The target is bacterial alkyl hydroperoxide reductase C.

Target sequence: MRAEIGSTAPLFVLDGVVGQEFKKISLSDYRGRWVVLFFYPGDFTFVCPTEITGFNAALDEFGKASADVLAVSADSKFSHLAWLNSDALGKIGYPLLSDFTKQTARAYGVLDENTGAARRGLFIIDPAGVIQYQVVHGDKVGRSVEETLRVLVALQTEELCPLNWKPGASTIRPKK

Starting minibinder sequence: DDGRWDVRFFRYDLKDKNGKPYYVIIFLLKRRINGKIEFEIYIEIYYDGKVYSLEIYFSIPVPQ

This is the structural model for those sequences.
């Protein structure tokens, strides 16, 4: 099964950390809500913490749009907890998921088989579990929280959004 | 404080009998929650392109 626009997102059940608690997180439990699922290369690195904290800073905006945020790497749940308890991140209000077997990154087409780390892939999954957006960055360039939120809101209009559309702008209505 | 893990981890860079490098990461976790002290020990061994792991969990009541 391949993760591509218009297909059902590959399902998973992964160990994760939410605050100070270990939990199992199943993607199928998110039916009815939007999901922003992003993969990152690893804990205790330099670009990744800017992304983790950046999405956290916008978490309320995602929540108002009925979207949940999930972050995934191949690190263990214990590495995730250690990272959360370091000074690098502050309090993070969404789950860090452990794809320790790397099967989820592989199913989403974002596993770098040479390094064993996930590429910076980000997916927006709609309430029906269908992938509506994906972007993959090279390792040196963090993803954009603002662009992710812009696309999420655009998708939720269910209308034709022209180039450089921003929330509140007009959409295209191809009828007279 | 209640429910916060005290997390320590250590990395050891080692060599097998043939001089081949490998490493081990040990996580030691402790917290107080709901009238008990929880302990978690987790060991990862990175050898020859593979990862092996061992996990030990236990808890005891908070002493008087």

Every structure and every effect on binding described here is a computed prediction, not a measurement.

Problem: The starting design is the first reference. What does F27→I, in the binder's second strand, do to it?

Solution: It is predicted to weaken binding and is dropped. An aromatic ring gives way to a smaller, branched side chain, but neither design is placed reliably on the target, so contacts cannot explain the loss.

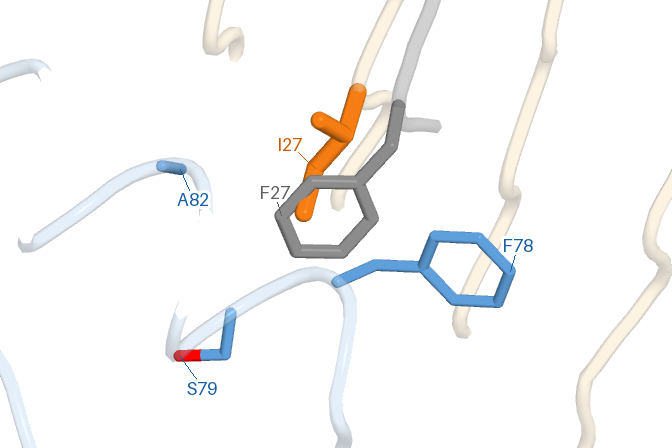
F27→I near target F78, S79 and A82, with the old side chain gray, the new one orange and target residues blue. Here and below, any dashes link polar atoms that lie close in one sampled model; some don't hold up in repeat predictions, and the text doesn't count them.

Problem: How does F27→L fare at the same position?

Solution: This mutant is also expected to be a weaker binder. Its placement is just as uncertain, though the two results together suggest that an aliphatic side chain cannot stand in for this ring.

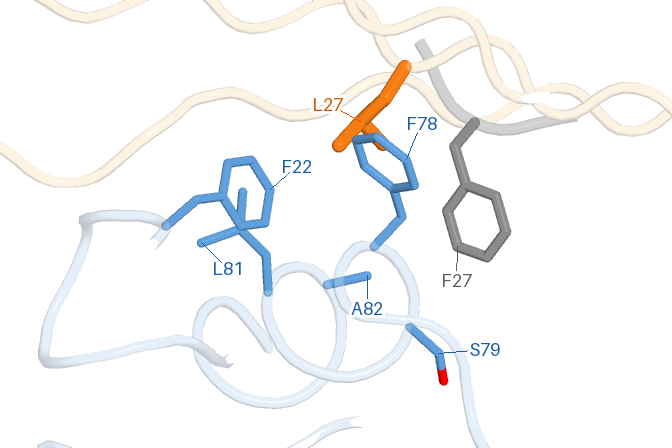
F27→L with target F22, F78, S79, L81 and A82.

Problem: What follows from G3→M, in the loop at the binder's N-terminus?

Solution: The calculation disfavors it, and G3 stays. Glycine allows backbone shapes that methionine does not, which may matter, but there is no dependable model of either complex to check.

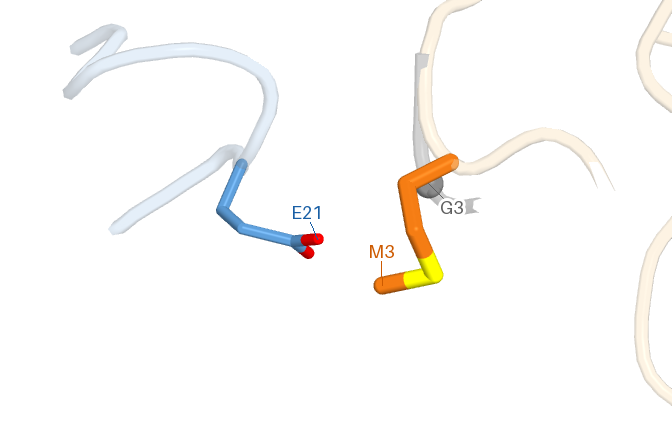
G3→M with target E21.

Problem: How does R31→N, in the second strand, compare with the reference?

Solution: It gives a predicted loss. A long, positive side chain becomes short and neutral, but with the binding geometry unresolved, no particular contact can be blamed.

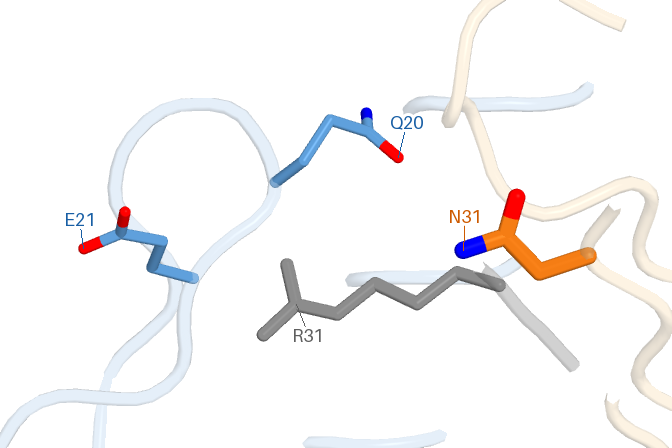
R31→N near target Q20 and E21.

Problem: What is the effect of L29→V, on the same strand?

Solution: Binding is predicted to weaken, so the starting design remains the reference. Valine is hydrophobic like leucine but reaches less far. Whether that is the cause is unclear, since neither design docks convincingly.

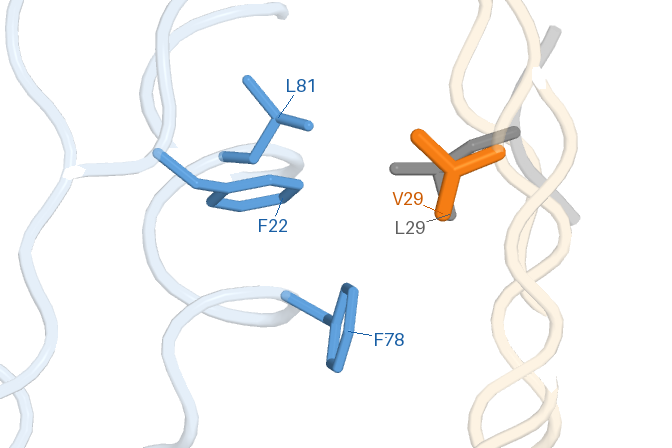
L29→V with target F22, F78 and L81.

Problem: What happens with V51→Y, in the fourth strand?

Solution: There is a large predicted gain, and this mutant becomes the reference. The binder, previously without a reliable placement, now has one, with Y51 lying against target F100. The broad ring probably offers that exposed loop phenylalanine a surface that valine is too small to supply.

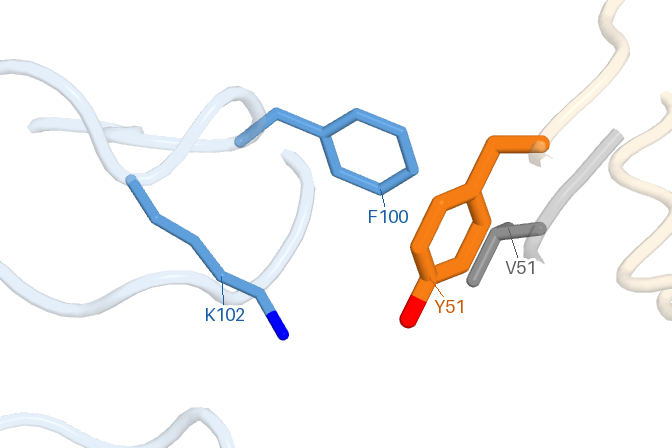
V51→Y beside target F100 and K102.

Problem: With Y51 in place, how does Y42→P in the third strand fare?

Solution: It is strongly disfavored by the calculation. In the reference, Y42 rests against target S76 and F78, whereas the mutant has no well-defined position on the target. Proline removes both the aromatic ring and a backbone NH, so it may damage the sheet as well as the contact.

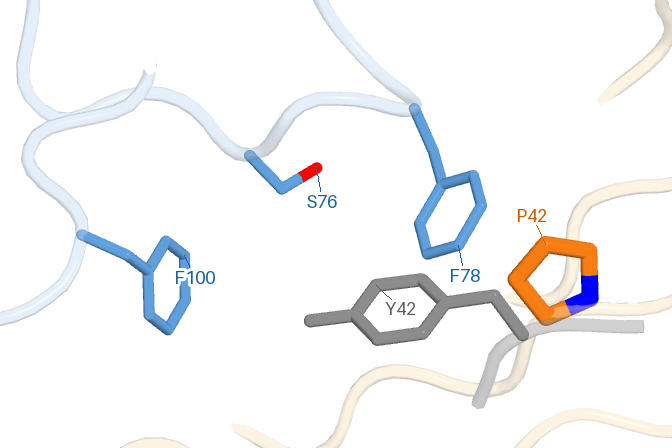
Y42→P with target S76, F78 and F100.

Problem: What does I33→K, in the second strand, do?

Solution: It is predicted to strengthen binding and joins Y51 in the reference. I33 only grazes target E21, while K33 forms a salt bridge with it. A flexible, positive side chain seems a better partner for this acidic strand residue than a hydrocarbon.

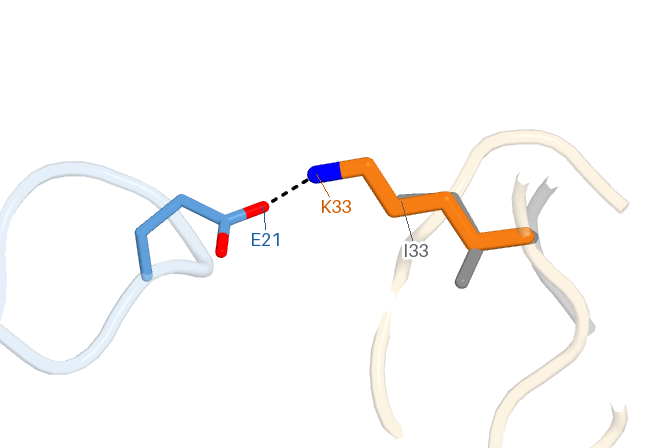
I33→K beside target E21.

Problem: How does Y42→A compare with the updated reference?

Solution: The mutant is expected to be a much weaker binder and is set aside. A42 still meets target F78 but loses the tyrosine's contact with target S76, and a new hydrogen bond from binder E44 to S76 does not compensate. Since alanine keeps the backbone NH, the tyrosine side chain itself appears to matter.

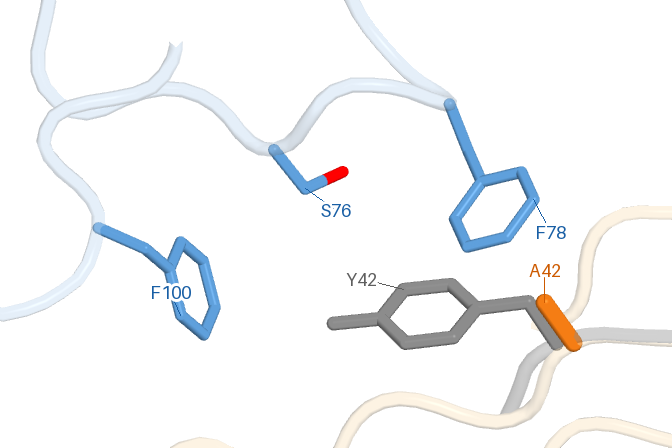
Y42→A with target S76, F78 and F100.

Problem: What comes of L29→Y, in the second strand?

Solution: The result is a large predicted loss. L29 nestles among target F22, F78 and L81, a hydrophobic patch spanning a strand and a helix, and with tyrosine the binder no longer docks reliably. The larger, polar-tipped ring probably fits badly. The earlier result with valine hints that going smaller is no help either.

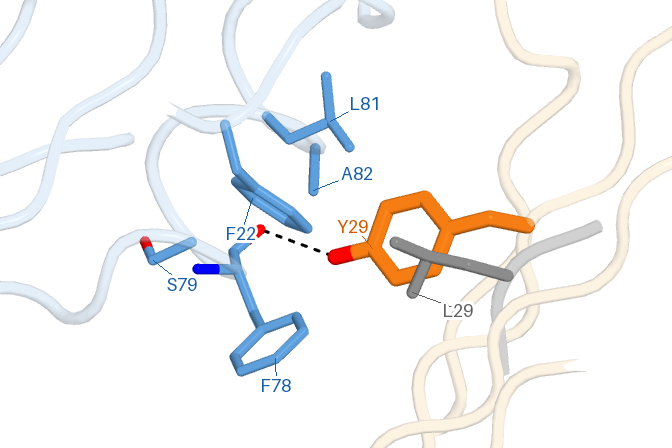
L29→Y with target F22, F78, S79, L81 and A82.

Problem: How does the design respond to E40→I, in the third strand?

Solution: The substitution is favored by the calculation, and the reference now carries I33→K/E40→I/V51→Y. Both the old and new side chains touch target F78. The likely difference is chemical: isoleucine gives that ring a nonpolar neighbor, whereas a carboxylate is costly to shield from water. Isoleucine also suits a β-strand.

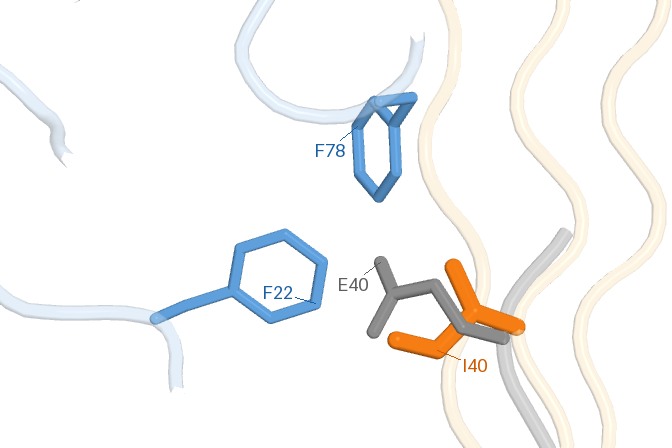
E40→I near target F22 and F78.

Problem: What does R31→H do in this background?

Solution: It is predicted to weaken binding sharply, so R31 stays. The arginine donates a hydrogen bond to the backbone of target Q20 and forms a salt bridge with target E21. With histidine, the binder's placement becomes uncertain. Like asparagine, histidine is shorter and largely uncharged, and presumably cannot reproduce those interactions.

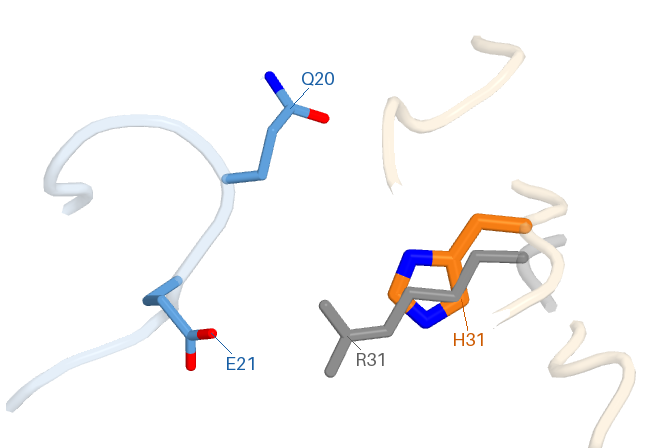
R31→H near target Q20 and E21.

Problem: How does G3→I, in the N-terminal loop, fare?

Solution: This mutant is expected to be a weaker binder and is not kept. Either residue merely brushes target Q20, so the contacts do not explain the result. As methionine is also disfavored, the loop may benefit from glycine's flexibility.

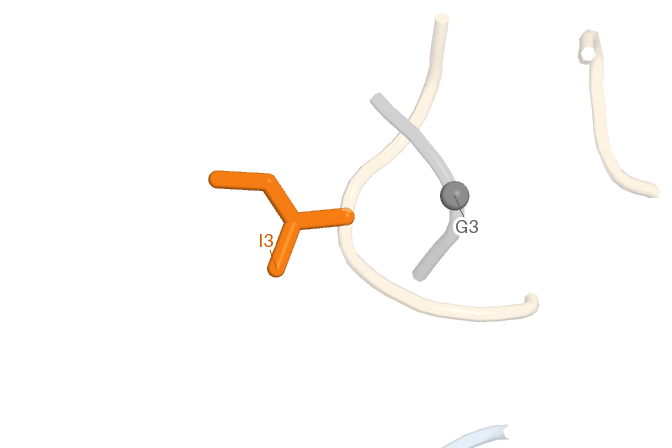
G3→I, with no target residue near enough to be drawn.

Problem: What is the effect of Y51→N, in the fourth strand?

Solution: It brings a large predicted loss. N51 still contacts target F100, as Y51 does, so touching that residue is evidently not enough. Both asparagine and valine fall far short of tyrosine, which points to the value of a broad aromatic face.

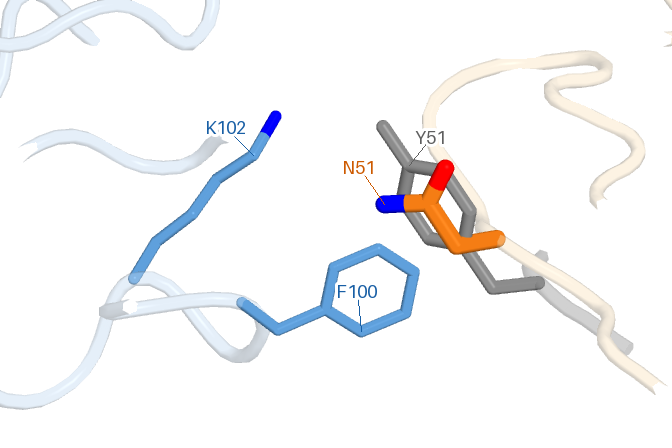
Y51→N beside target F100 and K102.

Problem: What follows from K33→P, in the second strand?

Solution: The calculation disfavors it, and K33 is retained. The salt bridge to target E21 disappears, and P33 makes no lasting contact with the target. Binder I40 picks up a contact with target F22, apparently too little to offset the lost charge pair and any strain in the strand.

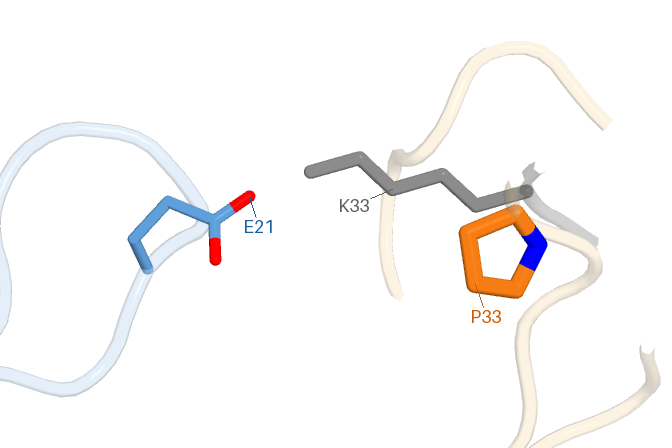
K33→P with target E21.

Problem: How does Y42→W, in the third strand, compare with the reference?

Solution: Binding is predicted to weaken, though less severely than with proline or alanine. W42 keeps the contacts with target S76 and F78 and also reaches target F100. An aromatic ring seems to preserve part of tyrosine's role, but the bulkier indole may fit less well despite the added contact.

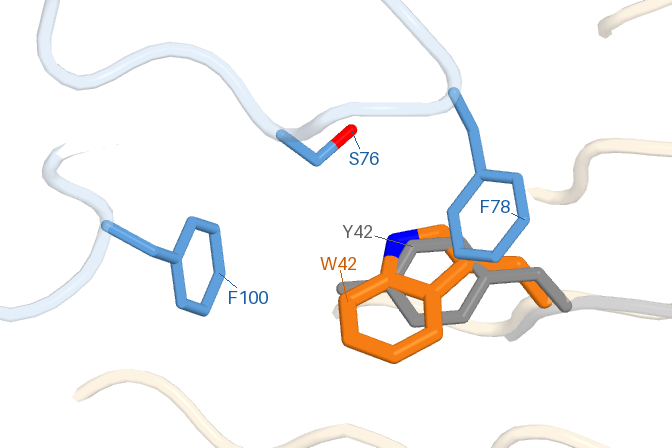
Y42→W with target S76, F78 and F100.

Problem: What does E44→D, farther along the third strand, do?

Solution: The mutant is expected to be a far weaker binder, and E44 stays. Glutamate lies against target F100, which aspartate hardly reaches. The charge is unchanged, so the missing methylene is the likely cause, perhaps along with aspartate's poorer fit to a strand.

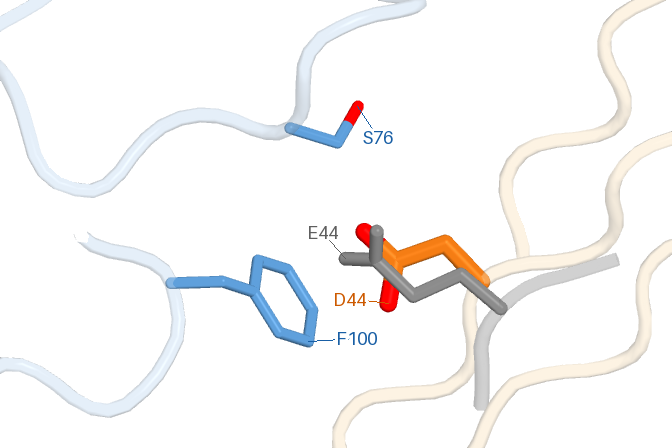
E44→D near target S76 and F100.

The best design of the series carries I33→K/E40→I/V51→Y. It has a confidently modelled interface and is predicted to bind far more strongly than the start.

Final sequence: DDGRWDVRFFRYDLKDKNGKPYYVIIFLLKRRKNGKIEFIIYIEIYYDGKYYSLEIYFSIPVPQ

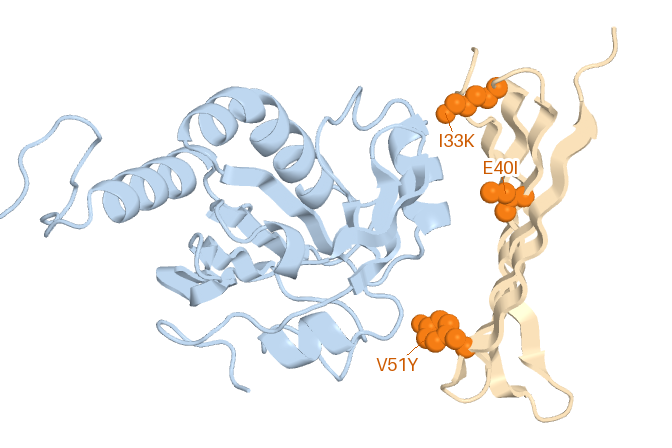
The final complex, with the target pale blue, the binder pale orange and the side chains that differ from the start as orange spheres.

The predictions favor a binder whose strands cover the target's exposed hydrophobic residues with side chains of matching size. Target F78 is central, contacted by binder F27, L29, I40, Y42 and E55. Phenylalanine is preferred at 27, leucine at 29 and tyrosine at 42, while isoleucine does better than glutamate at 40. Target F100 is best served by an aromatic ring at binder position 51 and the reach of glutamate at 44. Beside the hydrophobic patch, long positive side chains at binder positions 31 and 33 are favored as partners for target E21.

Other modelled contacts are untested by substitution. Binder R4 and W5 hydrogen-bond to target N85, and W5 also to target Q20. Binder W5, V7 and F9 between them cover target F22, F44, L81 and A82, and binder E55 forms a salt bridge with target K77.

The calculation argues against proline at binder strand positions 33 and 42, shorter side chains at 29, 31, 42, 44 and 51, bulkier rings at 29 and 42, and hydrophobic replacements for G3. Keeping or adding a contact does not ensure a predicted gain unless the side chain's size and chemistry also suit the site.